Interviewer: The target is a carboxypeptidase-like regulatory domain-containing protein from Butyricimonas, with this sequence: MKFFIYLSIMTCLLTGAEAVKEPGYVEGKVENGNGSGVSDVNIYLDESGAKLGTSSWRGYFTLEFMLDKGELRYYQVTFRKDGYKELKTTVNAEAGTTKIYENPFLMPELED
The starting binder, a 76-residue minibinder, is: DPDFADRLFDRFDEDDNPALFRKFMEVLRRNAERLGIEAVPEAGSRGLGYIYEIPLDPAVVERIFEALEEFLREQQ

In silico complex, binder last:
């Protein structure tokens, strides 16, 4: 893997360079107002509208961001599920790192 | 391996122990310095928590799992 990546970088320098991307992950749990996990929550990147992931049946989620090596970046994201209060928040992703949020992402159920 | 962090939470979904996430957070909190994990404080609606920054390095993740197994053994 590392040798192949090195060869790709050298090829780019000879033909008009292209940067190597590394993943950065953000992980957490979505909970309702009672502390229960919220499943099937869709998570979107605000700047593009792209869907980044969906929460599991226990409310866990993982978001993958492809970043330049050594890059740290903030992303505006929206958590959305019908019947729940929409959550707009900022997450921080860093190349080569997983960031695990201990605090739950809160999405209370909407009242009629 | 870019899927390494995903596999952690996949295990939490499949495990019969619903408290495993909370126990994992406690292991990270107790062992962050020893494991080389930075813990960044974050104020939340339910109080102060942390964001744990784990390098995507198989050796670091292996040490985390070892710490978790040791913690669980001590709970018995």
């Amino acid at each position: 893997m590392k040798f192949f990546i090195y060869l790709s970088i050298m090829t780019c320098l000879l033909t008009g360079a292209e940067a190597v991307k590394e993943p950065g992950y953000v992980e957490g749990k979505v909970e309702n107002g009672n502390g229960s996990g919220v499943s099937d929550v869709n998570i979107y990147l605000d700047e593009s509208g792209a869907k980044l992931g969906t929460s599991s049946w226990r409310g866990y989620f993982t978001l993958e961001f492809m970043l330049d090596k050594g890059e740290l970046r903030y992303y505006q994201v929206t958590f959305r599920k019908d019947g729940y209060k929409e959550l707009k928040t900022t997450v921080n992703a860093e190349a080569g790192t997983t960031k695990i949020y201990e605090n739950p992402f809160l999405m209370p159920e909407l009242e009629d | 391996d870019p899927d390494f962090a995903d596999r952690l939470f996949d295990r939490f979904d499949e495990d019969d122990n619903p408290a495993l996430f909370r126990k994992f957070m406690e292991v990270l909190r107790r062992n962050a310095e020893r494991l080389g994990i930075e813990a960044v404080p974050e104020a939340g609606s339910r109080g102060l928590g942390y964001i744990y920054e784990i390098p995507l390095d198989p050796a670091v993740v292996e040490r985390i799992f070892e710490a978790l197994e040791e913690f669980l053994r001590e709970q018995q």
Structures and binding changes alike come from computer prediction, and none of it has been measured in a lab.

Interviewer: The first round makes one substitution in helix 1, A to G at position 5. Is it bad news for predicted binding?

Designer: Neither good nor bad, by the predictions, so the starting design stays the incumbent. A5 packs against the target's Y25, while G5 only grazes the target's T98. The binder's D6 picks up a hydrogen bond and packing on Y25, which may make up for the lost methyl group.

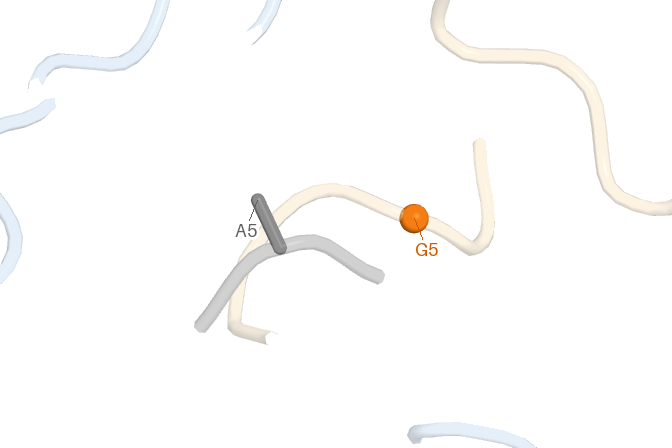
A to G at position 5, with the old side chain gray and the new one orange; no target residue, which would be blue, is close enough to be drawn. Each close-up shows one of several predicted models, with close polar atoms joined by dashes; the text goes by what most predictions agree on, which may be fewer bonds.

Interviewer: Next, D to S at position 15, in the loop after helix 1. Does the binder become less sticky toward the target?

Designer: No, it is predicted to be equally sticky, and the incumbent stays. D15 holds the target's R58 through a backbone hydrogen bond, and S15 keeps it. That probably explains why the side chain matters little here, even though F24 loses its packing on the target's I100.

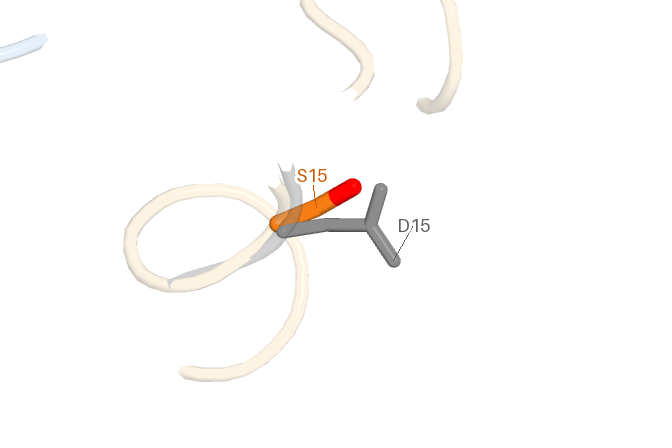
D to S at position 15, where no target residue is close enough to be drawn.

Interviewer: Now three substitutions together: A to M at position 5, P to L at position 18 and E to Q at position 53. Would this variant bind better or worse than the incumbent?

Designer: Worse, by prediction, so none of the three is kept. M5 packs on the target's Y60 instead of Y25, L18 loses P18's slight touch on R58, and Q53 swaps a salt bridge with K99 for a hydrogen bond. The whole pose also shifts, so the blame can't be assigned to any one change.

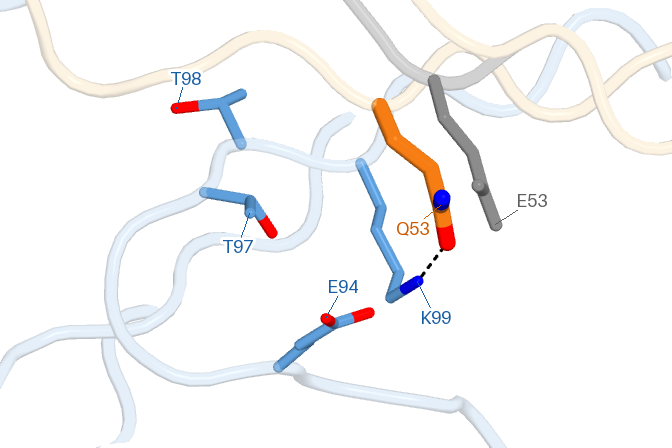
E to Q at position 53, beside the target's E94, T97, T98 and K99.

Interviewer: Position 5 again, this time A to L alone. Does it weaken or strengthen binding to the target?

Designer: It strengthens it, the model predicts, and L5 joins the incumbent. Where A5 met only Y25, L5 packs on the target's E27, G28, Y60 and I100, and its backbone hydrogen-bonds to E27. The likely reason is size: a larger nonpolar side chain covers more of this patch. The gain outweighs the loss of D13's backbone bond to W57 and M25's packing on I100.

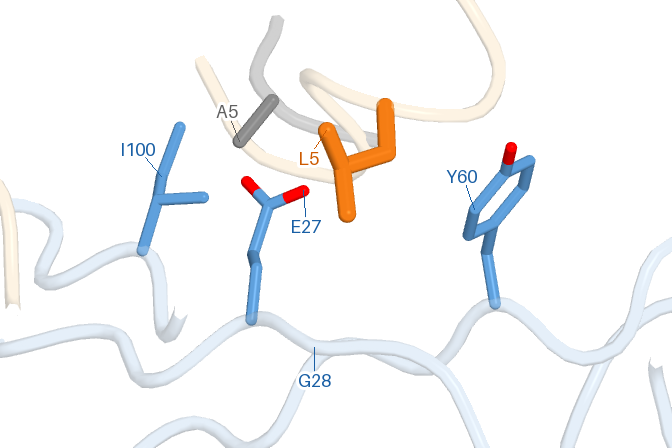
A to L at position 5, facing the target's E27, G28, Y60 and I100.

Interviewer: With L5 in place, a pair: M to K at position 25, in helix 2, and A to N at position 43, in strand 1. Is that bad news for binding?

Designer: Yes, bad news in the predictions, and the incumbent is unchanged. K25 still packs on the target's E102 and adds a hydrogen bond to its backbone, while N43 loses a faint touch on N103. Elsewhere, R46 gives up its salt bridge with the target's E31 for contacts with N103. The pairing leaves the cause open.

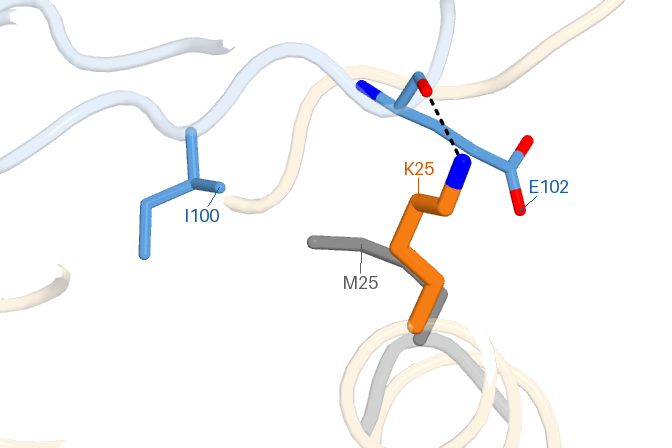
M to K at position 25, near the target's I100 and E102.

Interviewer: F to L at position 21, in helix 2, comes with Y to F at position 52, in strand 2. Is the binder less sticky with both?

Designer: No, the prediction is about equal, and neither substitution is carried forward. L21 merely brushes the target's Y60, where F21 packs on K29 and Y60. F52 keeps the backbone pairing with I100 and also packs on E102. Losing the tyrosine hydroxyl seems tolerable, at least in this combination.

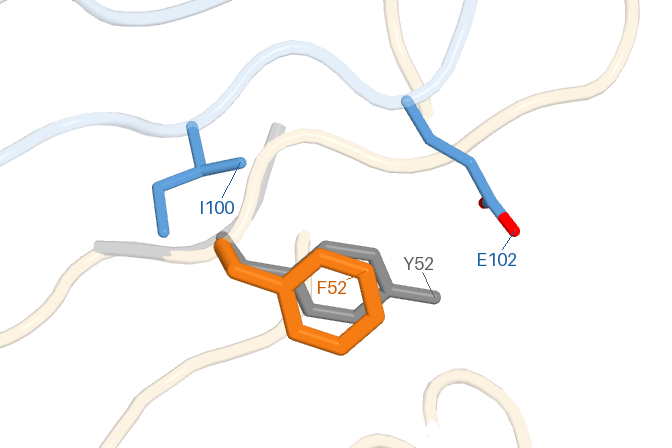
Y to F at position 52, with the target's I100 and E102.

Interviewer: Then Y to R at position 52, by itself. Better or worse than the incumbent?

Designer: Far worse, according to the model, so Y52 stays. The incumbent's Y52 pairs backbone to backbone with the target's I100. The variant has no reliable predicted pose, so its contacts can't be read. R is charged and not aromatic, which may suit this strand poorly.

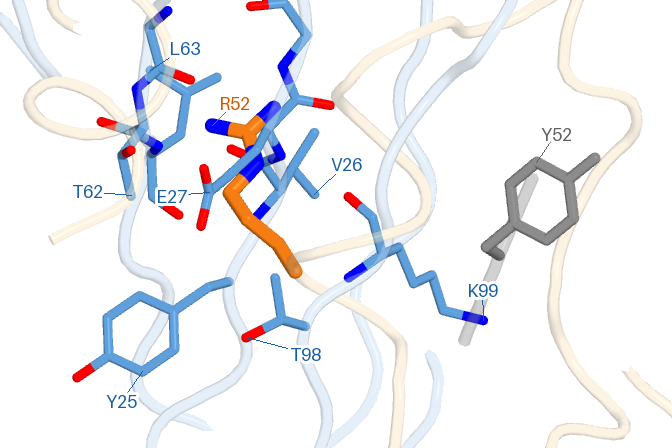
Y to R at position 52, laid onto the incumbent's pose near the target's E27, F61, L63 and K99.

Interviewer: Two substitutions follow: L to I at position 5 and I to E at position 54, in strand 2. Do they weaken or strengthen binding?

Designer: They weaken it severely, in the predictions, and both are dropped. In the incumbent, L5 covers E27, G28, Y60 and I100 of the target, and I54 packs on I100 while pairing with T98. No trustworthy pose emerges for the variant. A charge in place of nonpolar I54 is a plausible culprit, but the pair can't prove it.

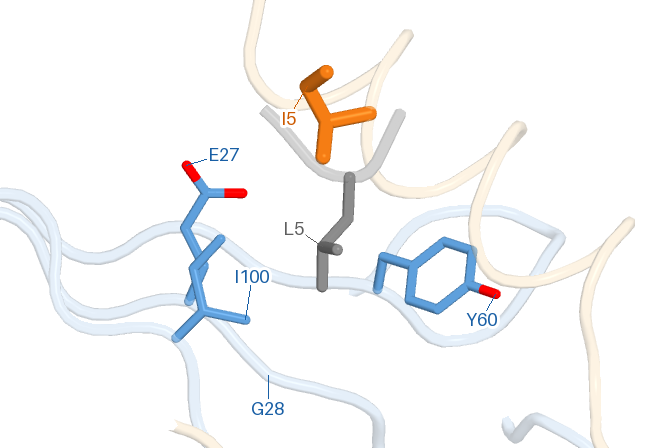
L to I at position 5, laid onto the incumbent's pose by the target's E27, G28, Y60 and I100.

Interviewer: What about R to Y at position 46, in a loop, with G to Y at position 49, at strand 2? Is this bad news for the binder?

Designer: Yes, very bad news as modelled, and the incumbent stands. R46 forms a salt bridge with the target's E31, which an uncharged Y cannot do. G49 lightly touches E102 and N103, where Y is much bulkier. Either change could be at fault, and the model offers no dependable pose to settle it.

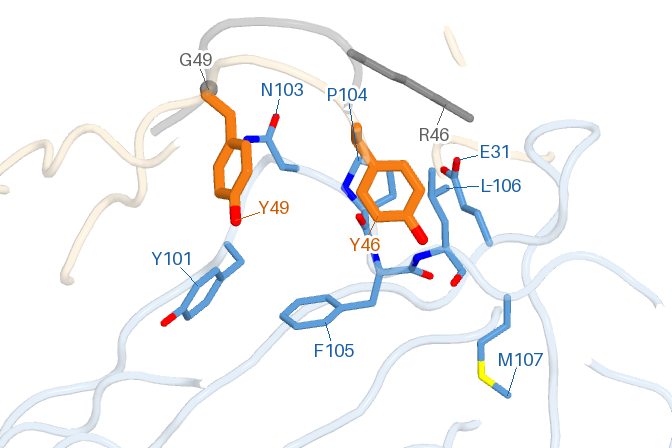
R to Y at position 46 and G to Y at position 49, laid onto the incumbent's pose near the target's E31, Y101, N103 and F105.

Interviewer: Back to helix 1, with F to Y at position 9. Does the binder become less sticky?

Designer: No, it's expected to be equally sticky, so F9 remains. Y9 packs on the target's R58 and Y60 just as F9 does. The two rings are nearly the same size, which fits the flat result. F4 gains packing on E27 and T98, while D3 loses a backbone hydrogen bond to T62.

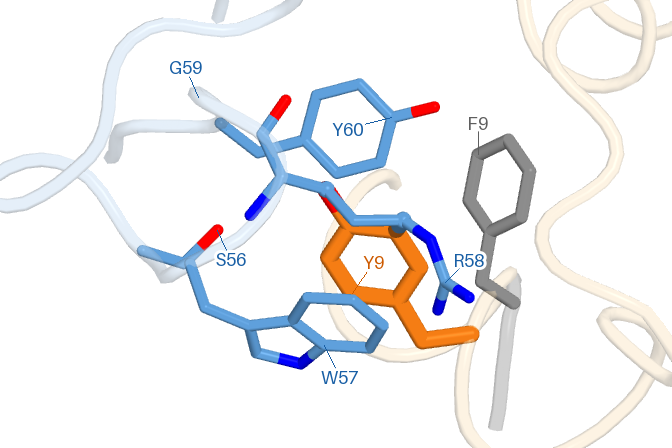
F to Y at position 9, among the target's S56, W57, R58, G59 and Y60.

Interviewer: A triple now: N to A at position 17, in a loop, F to L at position 21, and I to N at position 54. Better or worse than the incumbent?

Designer: Far worse, the predictions say, and nothing is kept. N17 has no steady contact with the target, F21 packs on K29 and Y60, and I54 packs on I100. The variant's pose is too uncertain to interpret. Polar N in place of nonpolar I54 is one suspect, though the three changes aren't separated.

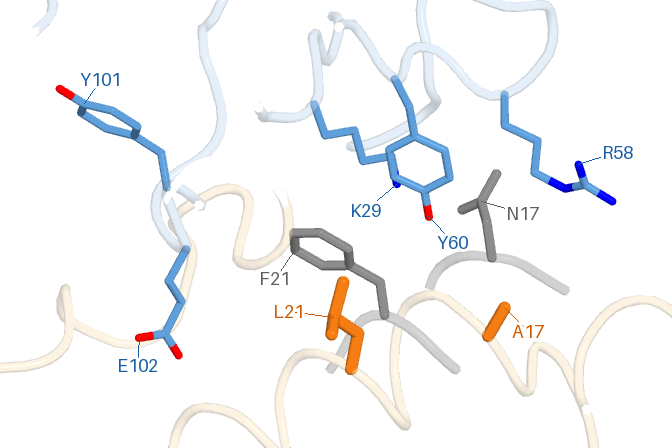
N to A at position 17 and F to L at position 21, laid onto the incumbent's pose by the target's K29, R58, Y60 and E102.

Interviewer: M to K at position 25 returns, now without a partner. Does it weaken or strengthen binding?

Designer: It weakens it, by prediction, and M25 stays. Both M25 and K25 pack on the target's E102, so the listed contacts don't explain the drop. Opposite charges might have been expected to help, yet the model doesn't reward them here.

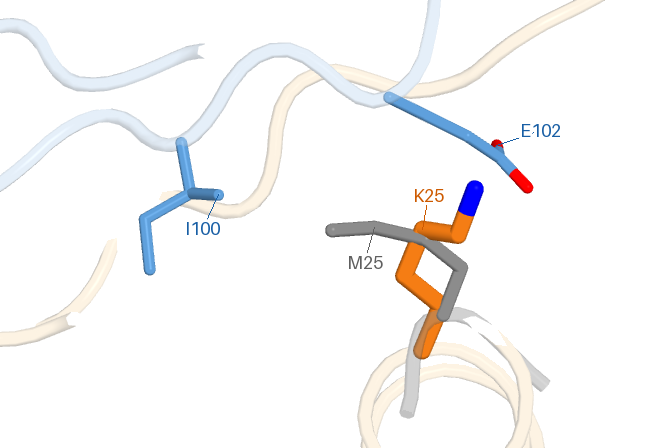
M to K at position 25 on its own, near the target's I100 and E102.

Interviewer: And M to N at the same position, 25? Is that bad news?

Designer: Yes, and on a larger scale: predicted binding is far worse, and the incumbent keeps M25. M25's packing on E102 has no readable counterpart, because the variant lacks a confident pose. N is shorter and more polar than M, which may leave this spot poorly filled.

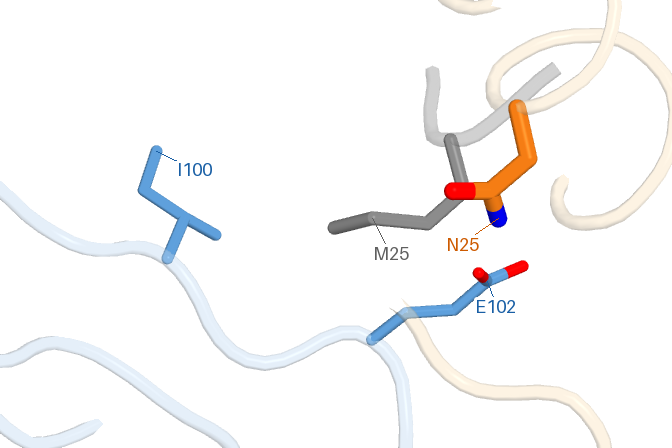
M to N at position 25, laid onto the incumbent's pose near the target's I100 and E102.

Interviewer: Three more at once: D to R at position 6, in helix 1, F to Y at position 21, and L to I at position 48, in strand 2. Is the binder less sticky?

Designer: No, it is predicted to be about as sticky, and the incumbent holds. R6 trades D6's hydrogen bond to the target's S56 for packing on T62. Y21 keeps Y60 but loses K29, and I48 brushes N103 as L48 does. D13 takes up a bond to S56, perhaps offsetting the one D6 gave up.

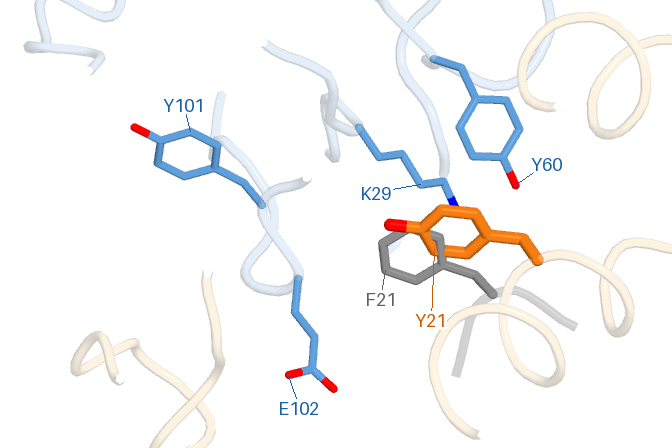
F to Y at position 21, with the target's K29, Y60, Y101 and E102.

Interviewer: Another triple: F to I at position 4, in helix 1, Y to F at position 50, in strand 2, and L to N at position 56, in the loop after that strand. Better or worse than the incumbent?

Designer: Better, in the model's estimate, and all three join the incumbent. I4 keeps its packing on the target's I100 and adds T98. F50 retains both backbone bonds to E102. N56 still packs on Y25, G96 and T97, and its side chain adds hydrogen bonds to T98 and to the backbone of P23 and T98. A polar side chain seems to suit this edge, but the three share the credit.

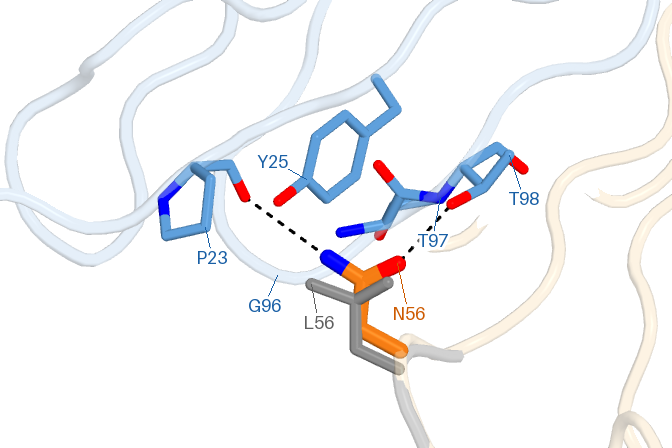
L to N at position 56, surrounded by the target's P23, Y25, G96, T97 and T98.

Interviewer: Now P to L at position 2, in the N-terminal loop, with Y to S at position 52. Does this weaken or strengthen binding?

Designer: It weakens it greatly, the predictions suggest, and neither is retained. P2 packs on the target's Y25, and Y52 packs on E102 while pairing with I100. The variant's contacts can't be trusted. S is small and lacks Y's ring, a possible reason, though L2 isn't cleared.

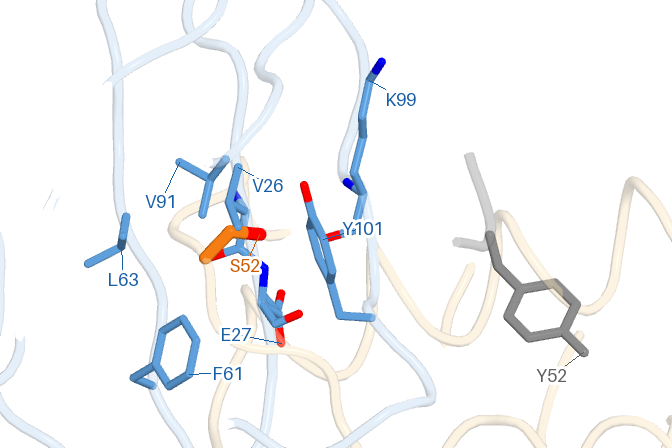
Y to S at position 52, laid onto the incumbent's pose near the target's E27, F61, L63, K99 and Y101.

Interviewer: Position 2 again, P to F, together with F to L at position 9. Is this bad news for binding?

Designer: No, it's good news as predicted, and both enter the incumbent. F2 packs on the target's Y25 as P2 does, perhaps more favorably as one aromatic ring against another. L9 keeps F9's packing on R58 and Y60. D13 also gains a salt bridge with R58, while D3 swaps a backbone bond to E27 for packing on T62. The two substitutions aren't tested apart.

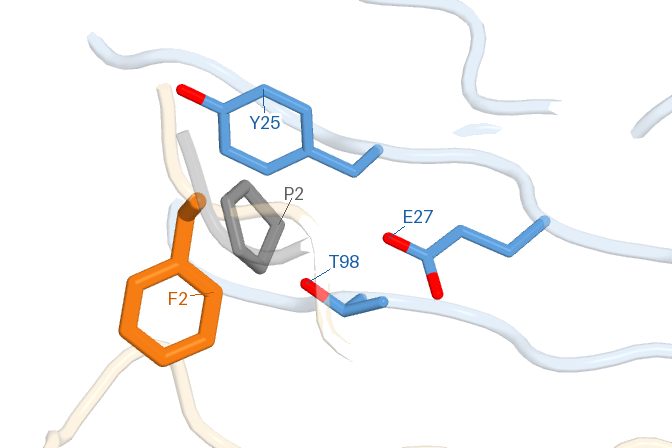
P to F at position 2, near the target's Y25, E27 and T98.

Interviewer: Then F to Y at position 24, in helix 2, and S to T at position 45, in a loop. Less sticky?

Designer: No, equally sticky by prediction, and the incumbent is unchanged. Y24 packs on the target's I100, which F24 barely reaches, while T45 loses a faint touch on L106. At R58, a salt bridge from E14 replaces the one from D13. That exchange of one acid for another may help keep things level.

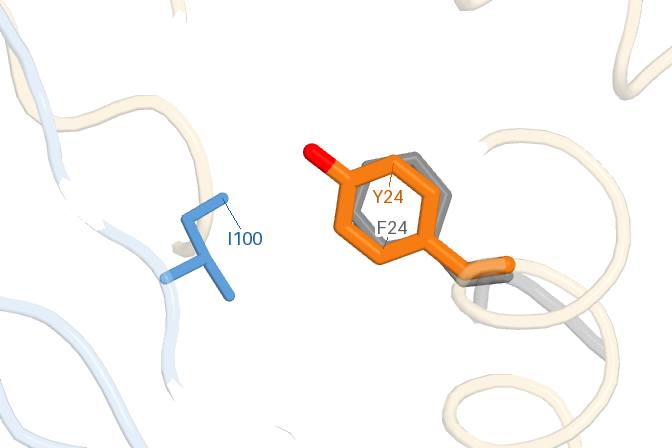
F to Y at position 24, beside the target's I100.

Interviewer: F to Y at position 21 comes back with F to V at position 50 and E to Q at position 53. Better or worse than the incumbent?

Designer: Neither; the model puts them about level, so the incumbent stands. Y21 packs on the target's G28, K29 and Y60 and bonds to the backbone of Y101, but loses E102. V50 keeps the backbone bonds to E102 and packs on it. Q53 replaces the salt bridge to K99 with a hydrogen bond, so polarity may be enough there.

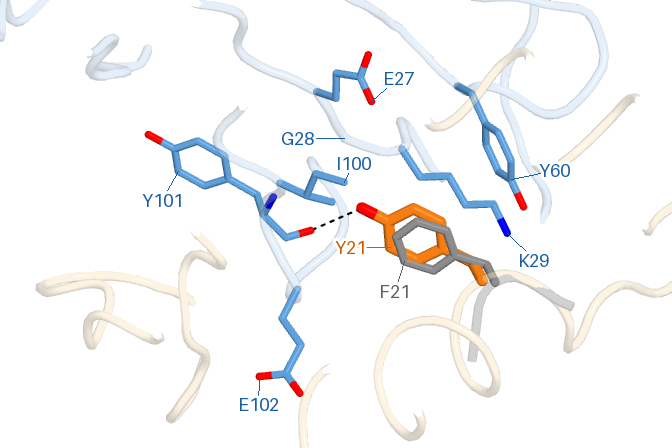
F to Y at position 21, among the target's K29, Y60, Y101 and E102.

Interviewer: Which design comes out on top, then?

Designer: The one carrying F2, I4, L5, L9, F50 and N56, predicted to bind far better than the start. Its sequence is: DFDILDRLLDRFDEDDNPALFRKFMEVLRRNAERLGIEAVPEAGSRGLGFIYEIPNDPAVVERIFEALEEFLREQQ

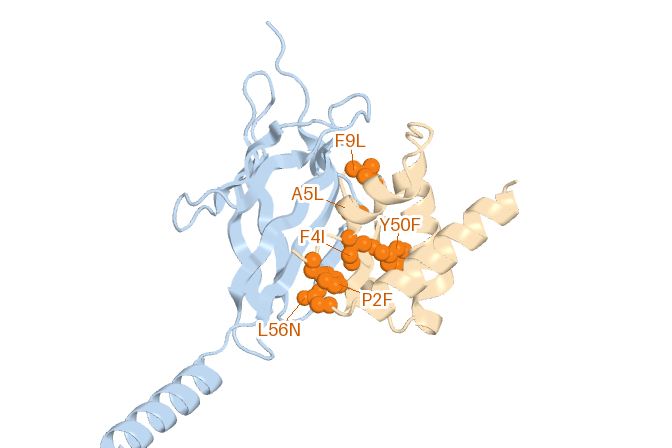
The whole final complex, with the target pale blue, the binder pale orange and the changed side chains as orange spheres.

Interviewer: What does this target want from a binder?

Designer: The predictions favor a nonpolar helix 1 face against the target's E27, G28, Y60 and I100. L at position 5 is the clearest lesson, since it wins alone; G merely matches A, and M and I appear only in losing combinations. Position 9 accepts F, Y or L. F at position 2 and I at position 4 look promising, but each arrives with partners.

In helix 2, keep M25: K is worse and N far worse. Position 21 is more forgiving, with Y or L holding level in some combinations.

Strand 2 pairs with the target's T98, I100 and E102 through its backbone. Keep an aromatic at position 52, where R alone is very costly and F is tolerated in a pair. Keep I54 nonpolar, since both polar replacements sit in badly losing sets. Position 50 seems to accept F or V. N56 suits the polar edge near P23 and T98, though its credit is shared.

For charge, acids near R58 and a base near E31 make sense, but the R46 salt bridge can disappear without a predicted loss. Avoid putting Y at positions 46 and 49 together, and don't assume that an added charge will pay for lost nonpolar packing.